# Substitutions in a nanobody against a HicB family antitoxin

The target, a type II toxin-antitoxin HicB family antitoxin from Rhodobacterales: MLHYPAIVFPADANGLIGVAVPDLLINASGETEYAALADAASIVEELLATLARDGEAFPEPSPSDEVELGNGVLAILSVCHGQAGAHDNETGPMEA

The starting nanobody: EVQLVESGGGLVQAGGSLRLSCVASGIDKDLILMAWYRQPPGNERDWVATIFGERTDYADSVKGRFTVSRDNAKNTLYLQMNSLEPEDTATYYCWDQIRKIWGQGTLVTVSS

The two are predicted to dock like this:
């Protein structure tokens, strides 16, 4: 389980809420804060899966107190990725 | 070790277009998460665009005018810049987010 700091922005002129994940250069959006964070999580999971398949290191999460928030508020995006050995996470929602 | 080399910069009149290239050398793996940044004279480096797979994202100031793309067979990242404005004058840098590598930059000057 990795924990990336994320920034949740106020809704824009079209009513969309933006979410940025600075460590991964990812921007997502949604009609609600929950939808925007889910979109961000989906993109991050795809990136981490791609990195794992290619044998690349994951970008290290920044400390949350070092993230510049601007007009947004801090959230923590918790995502899972595959692990070698006894910590396999290929089964359902059992993650602790 | 991976090295990134930008090219395609130059002098162009406002309203014009340029295509920048960033060639990765020394690579034995695919480029995954890449970005373009720019540094206007006397200012800090600003994010311009990011590409991951088929996903692209852009700074508001360049949306609709700039397009990032890549050619994996050539290990090359592109930035197509259209409708250029004098405010786009900067040194443009390629960035590999995963490997934390900057290119050396290519200067774009947009005259009014």
């Amino acid at each position: 389980m990795l924990h990336y700091p994320a920034i949740v922005f106020p809704a824009d002129a079209n009513g969309l809420i933006g979410v940025a994940v600075p460590d991964l250069l990812i921007n997502a959006s949604g009609e609600t804060e929950y939808a925007a964070l889910a979109d961000a999580a989906s993109i991050v999971e795809e990136l981490l899966a791609t990195l794992a398949r290619d044998g690349e290191a994951f970008p290290e999460p920044s400390p949350s107190d070092e993230v510049e928030l601007g007009n947004g508020v801090l959230a923590i995006l918790s995502v899972c990725h595959g692990q070698a050995g006894a910590h396999d996470n290929e089964t359902g929602p059992m993650e602790a | 070790e991976v090295q990134l080399v930008e090219s395609g910069g130059g002098l162009v009149q406002a309203g014009g277009s340029l295509r920048l290239s960033c060639v990765a050398s020394g690579i034995d793996k695919d480029l995954i998460l890449m970005a373009w940044y720019r540094q206007p004279p006397g200012n800090e480096r600003d994010w311009v665009a990011t590409i991951f797979g088929e996903r692209t994202d852009y700074a508001d100031s360049v949306k609709g005018r700039f397009t990032v793309s890549r050619d994996n067979a050539k290990n090359t990242l592109y930035l197509q810049m259209n409708s250029l404005e004098p405010e786009d004058t900067a040194t443009y840098y390629c960035w590999d987010q995963i490997r934390k590598i900057w290119g050396q930059g290519t200067l774009v000057t947009v005259s009014s």

The target site combines a helical face, from Ile43 to Asp54, with the following loop and the segment from Asp23 to Asn27. It offers leucines alongside acidic residues. Nanobody numbering is sequential, and every substitution is in the binder. All structures, and all gains or losses in binding, are computed rather than measured.

1. Predicted binding under D28T is preserved. Neither aspartate nor threonine at this CDR1 position makes lasting contact with the target, which probably explains the indifference. The starting design remains the current lead, and only an improvement replaces it.

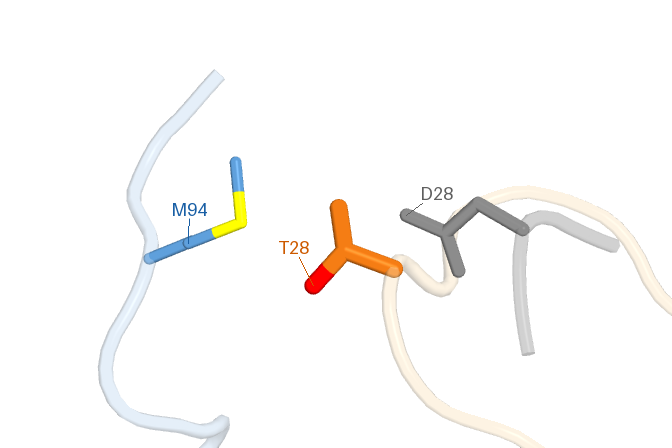
D28T with target Met94, showing the old side chain in gray, the new in orange and the target in blue. Throughout, dashed lines are the polar contacts of just the one model drawn; the text follows the consensus of the predictions, so the two can differ.

2. The predicted effect of L33D with D57N is reduced binding. In CDR1, Leu33 rests against target Leu24 and Leu47, whereas aspartate only grazes them. In CDR2, Asn57 keeps the hydrogen bond to target Asn27. Placing a charge among leucines is the likelier cause, although other contacts shift too.

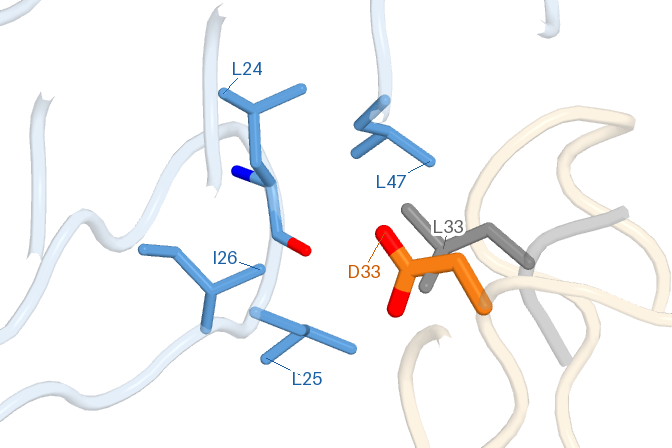
L33D with target Leu24, Leu25, Ile26 and Leu47.

3. L33F makes modelled binding deteriorate sharply. The variant cannot be placed reliably on the target, so its contacts are unknown. Phenylalanine is still hydrophobic, but its rigid ring may not fit the space beside target Leu24 and Leu47.

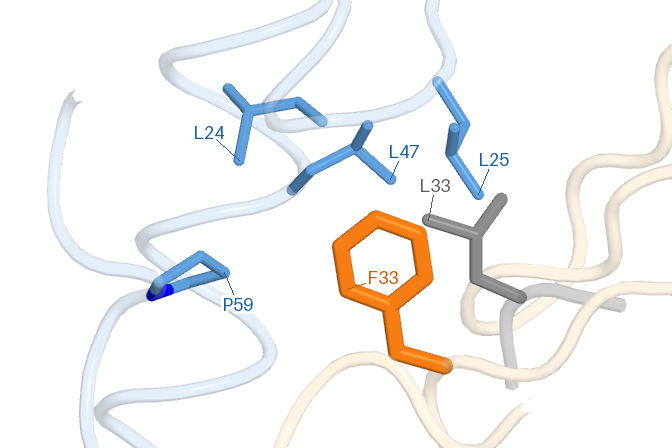
L33F with target Leu24, Leu25, Leu47 and Pro59.

4. With F52N in place, predicted binding stays level. In CDR2, Phe52 lies against target Glu46, Leu47 and Thr50. Asparagine keeps only Leu47 of these but hydrogen-bonds to the backbone of target Leu24, perhaps offsetting the lost packing. The current lead retains Phe52.

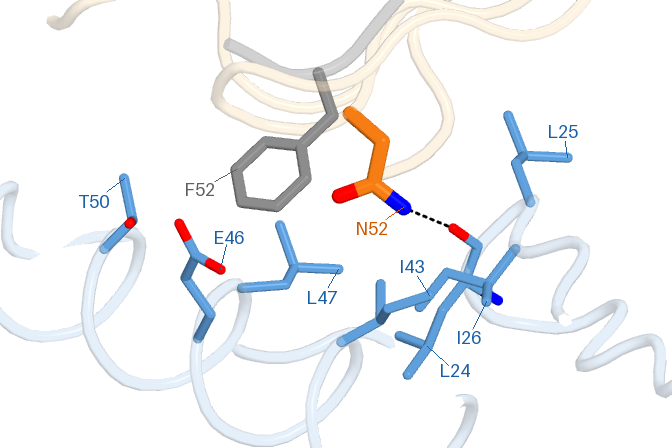
F52N with target residues including Leu24, Glu46, Leu47 and Thr50.

5. Swapped into the current lead, T50L is predicted to impair binding severely. The binder's Thr50, in CDR2, touches target Leu25, and the variant yields no dependable complex. There may be too little room for leucine against the target strand.

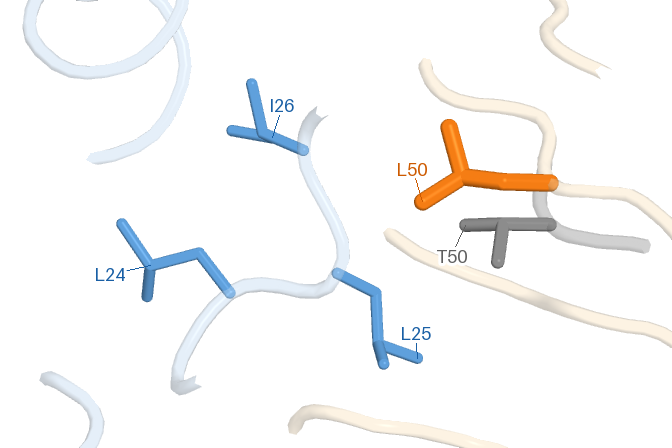
T50L with target Leu24, Leu25 and Ile26.

6. Computed binding under L33N with F52Y is greatly impaired. Both original side chains meet target Leu47, and the variant has no trustworthy bound arrangement. Added polarity may disturb this hydrophobic patch, but the two substitutions cannot be separated.

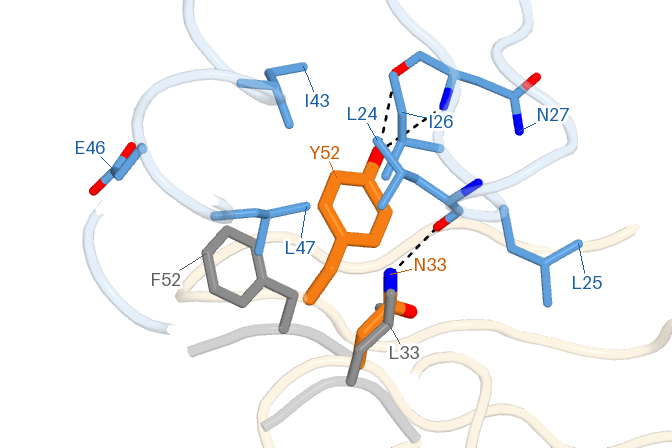
L33N and F52Y with target residues including Leu24, Glu46 and Leu47.

7. The predicted effect of G53K is improved binding. Glycine at this CDR2 position makes no persistent contact. Lysine lies along target Glu46 and Thr50, forming a salt bridge with the first and a hydrogen bond with the second. These gains apparently outweigh the like charge of nearby target Arg53 and a lost hydrogen bond from binder Lys29 to target Gly55. This variant becomes the current lead.

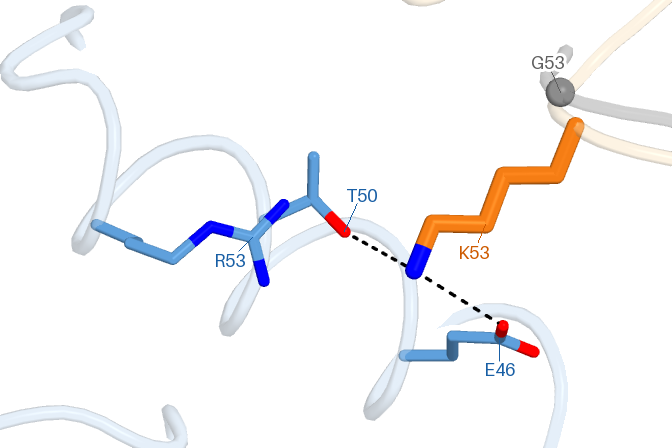
G53K with target Glu46, Thr50 and Arg53.

8. L33R with A35V makes expected binding deteriorate sharply, and no reliable complex emerges. Arginine would bring a long, charged side chain to the target leucines, while valine adds bulk where binder Ala35 only brushes target Leu25. Either CDR1 substitution could be responsible.

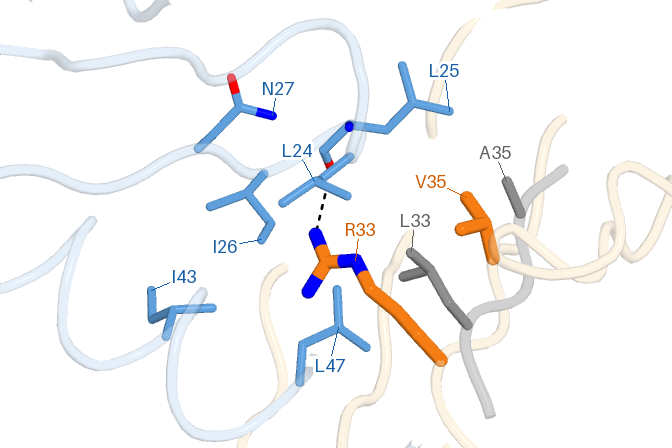
L33R and A35V with target residues including Leu24, Leu25 and Leu47.

9. With D57W in place, predicted binding rises. Aspartate reaches only target Asn27, whereas tryptophan covers Ile26, Asn27 and Ile43 and hydrogen-bonds to the Asn27 backbone. Binder Thr50 also gains a hydrogen bond to the backbone of target Leu25. The indole seems to suit this strand by offering both a broad nonpolar face and a hydrogen-bond donor. Trp57 joins Lys53 in the current lead.

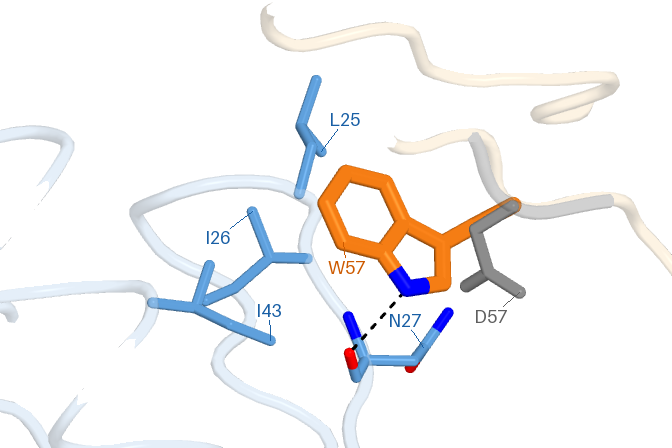
D57W with target Leu25, Ile26, Asn27 and Ile43.

10. Introduced into the current lead, I98N weakens modelled binding. In CDR3, Ile98 sits against target Leu51, Glu56 and Pro59, but asparagine retains only Leu51. The reduced packing plausibly accounts for the decline.

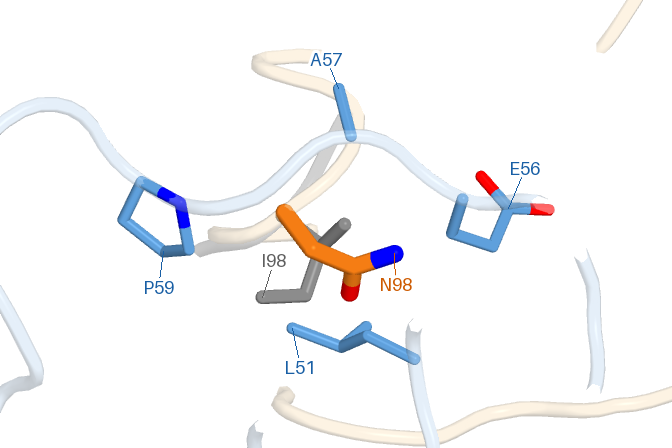
I98N with target Leu51, Glu56, Ala57 and Pro59.

11. Predicted binding under L33D alone is impaired. Close packing against target Leu24 and Leu47 again gives way to glancing contact. This isolates a substitution from variant 2 and suggests that a short carboxylate is a poor partner for these leucines.

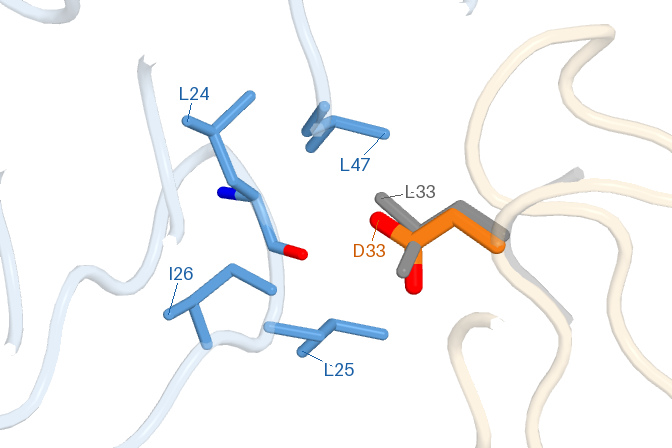
L33D with target Leu24, Leu25, Ile26 and Leu47.

12. The computed effect of R99P is greatly reduced binding. In CDR3, Arg99 forms a salt bridge with target Glu56, while proline holds no stable contact. Besides removing the charge pair, proline restricts the backbone and may distort the loop.

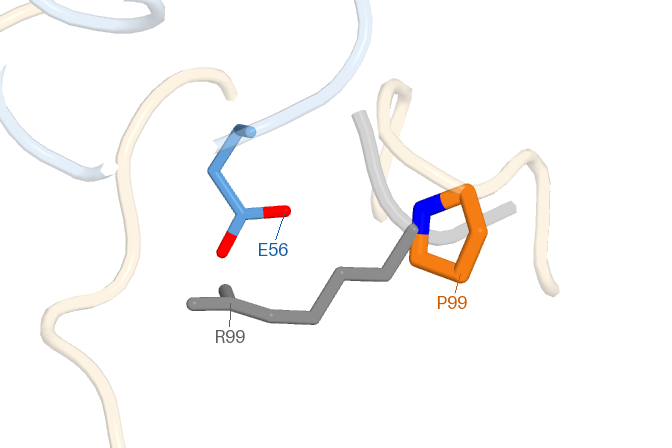
R99P with target Glu56.

13. Q97E makes predicted binding deteriorate. In CDR3, Gln97 touches target Leu25 and hydrogen-bonds to the backbone of target Asp23. Glutamate keeps the packing but loses the bond, and its negative charge is probably unwelcome near Asp23.

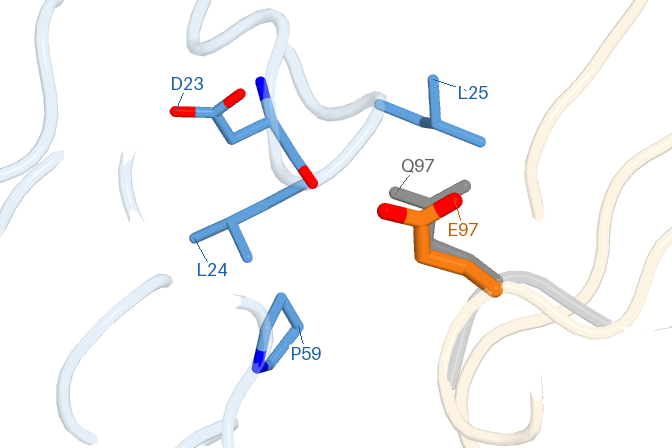
Q97E with target Asp23, Leu24, Leu25 and Pro59.

14. With I32M and F52S in place, expected binding falls steeply. Binder Ile32, in CDR1, meets target Thr50, Leu51 and Asp54, and binder Phe52 covers the adjacent stretch of helix. The variant's placement is uncertain. Altering both may loosen the hold on the helix, but neither can be blamed individually.

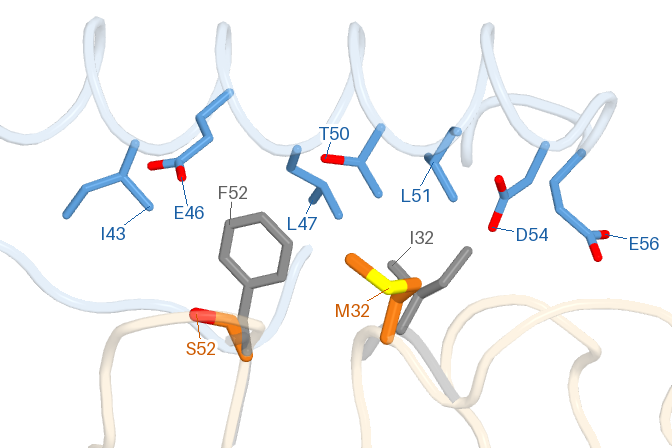
I32M and F52S, superimposed on the earlier design's pose, with target residues including Glu46, Leu47, Thr50, Leu51 and Asp54.

15. Swapped into the current lead, W57E severely impairs predicted binding. Glutamate touches only target Asn27, giving up Ile26, Ile43 and the backbone hydrogen bond. Binder Thr50 also loses its bond to target Leu25. This reverses the contacts gained in variant 9, supporting a role for the large ring.

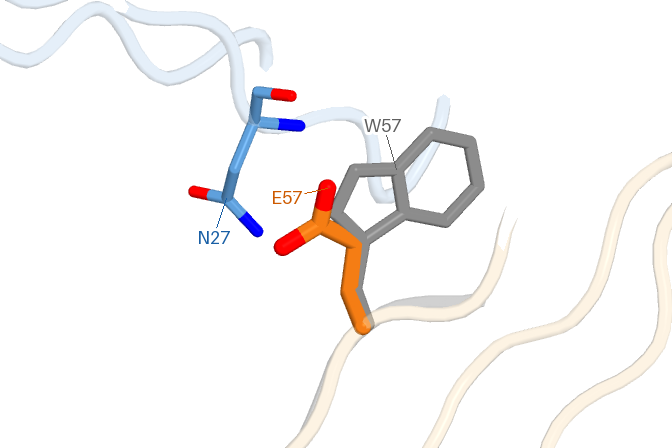
W57E, with the old binder superimposed on the new pose, beside target Asn27.

16. Predicted binding under D30N with Q97V is improved. In CDR1, Asn30 brushes target Asp54, where aspartate had no lasting contact. Binder Val97 loses the bond to target Asp23 and only skims Asp23 and Leu25. Elsewhere, framework Trp47 meets target Leu25 and binder Lys29 regains its bond to target Gly55, while binder Ile98 leaves target Glu56. Removing a negative charge near target Asp54 may help, but the contacts do not establish which substitution matters. The gain also suggests that Q97E suffers more from its charge than from the missing bond. Both substitutions enter the current lead.

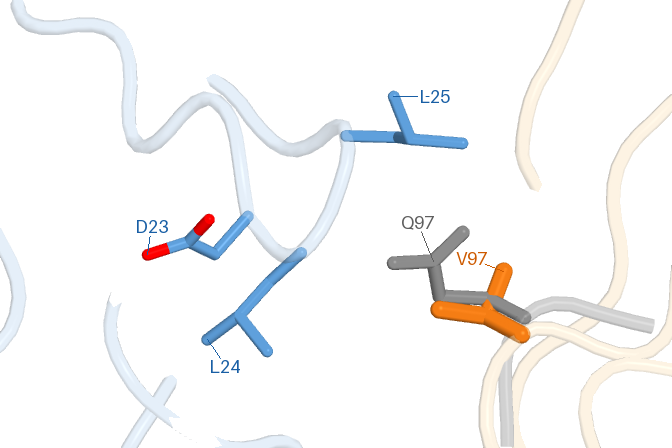
Q97V with target Asp23, Leu24 and Leu25.

17. The effect of I98N in this background is predicted binding comparable to the current lead. Both isoleucine and asparagine now touch target Leu51 and Pro59. Unlike in variant 10, the position gives up no contact, which may explain the different outcome. Binder Ile98 stays.

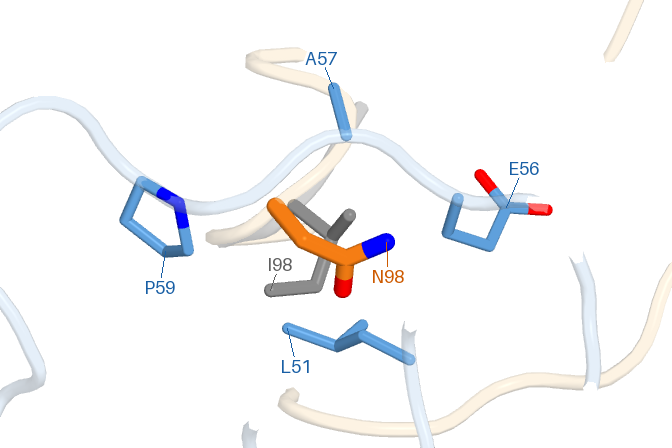
I98N with target Leu51, Glu56, Ala57 and Pro59.

The best design overall is variant 16, which carries D30N, G53K, D57W and Q97V and is predicted to bind far better than the start.

Its sequence: EVQLVESGGGLVQAGGSLRLSCVASGIDKNLILMAWYRQPPGNERDWVATIFKERTWYADSVKGRFTVSRDNAKNTLYLQMNSLEPEDTATYYCWDVIRKIWGQGTLVTVSS

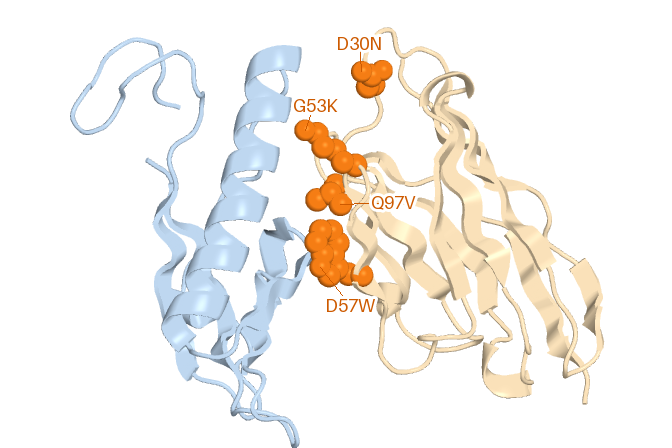
The final complex, with the target pale blue, the binder pale orange and side chains that differ from the start as orange spheres.

Against this target, the predictions favor closely fitted hydrophobic packing flanked by positive charges. At the target's leucines, they favor binder Leu33 over aromatic or acidic replacements, and the small Thr50 over leucine. At binder position 57 they favor tryptophan, which spans target Ile26 and Ile43 and bonds to the strand backbone. Basic binder residues complement the acidic surface, with Lys53 and Arg55 pairing with target Glu46, and Arg99 with target Glu56.

Binder Ile32, Phe52 and Ile98 cover the target helix and loop, although asparagine is tolerated at 52 in the starting design and at 98 in the final one. Binder Asn30 and Val97 are supported only as a pair. The predictions argue against acidic side chains at binder positions 33, 57 and 97, extra bulk at 33 and 50, and proline at 99.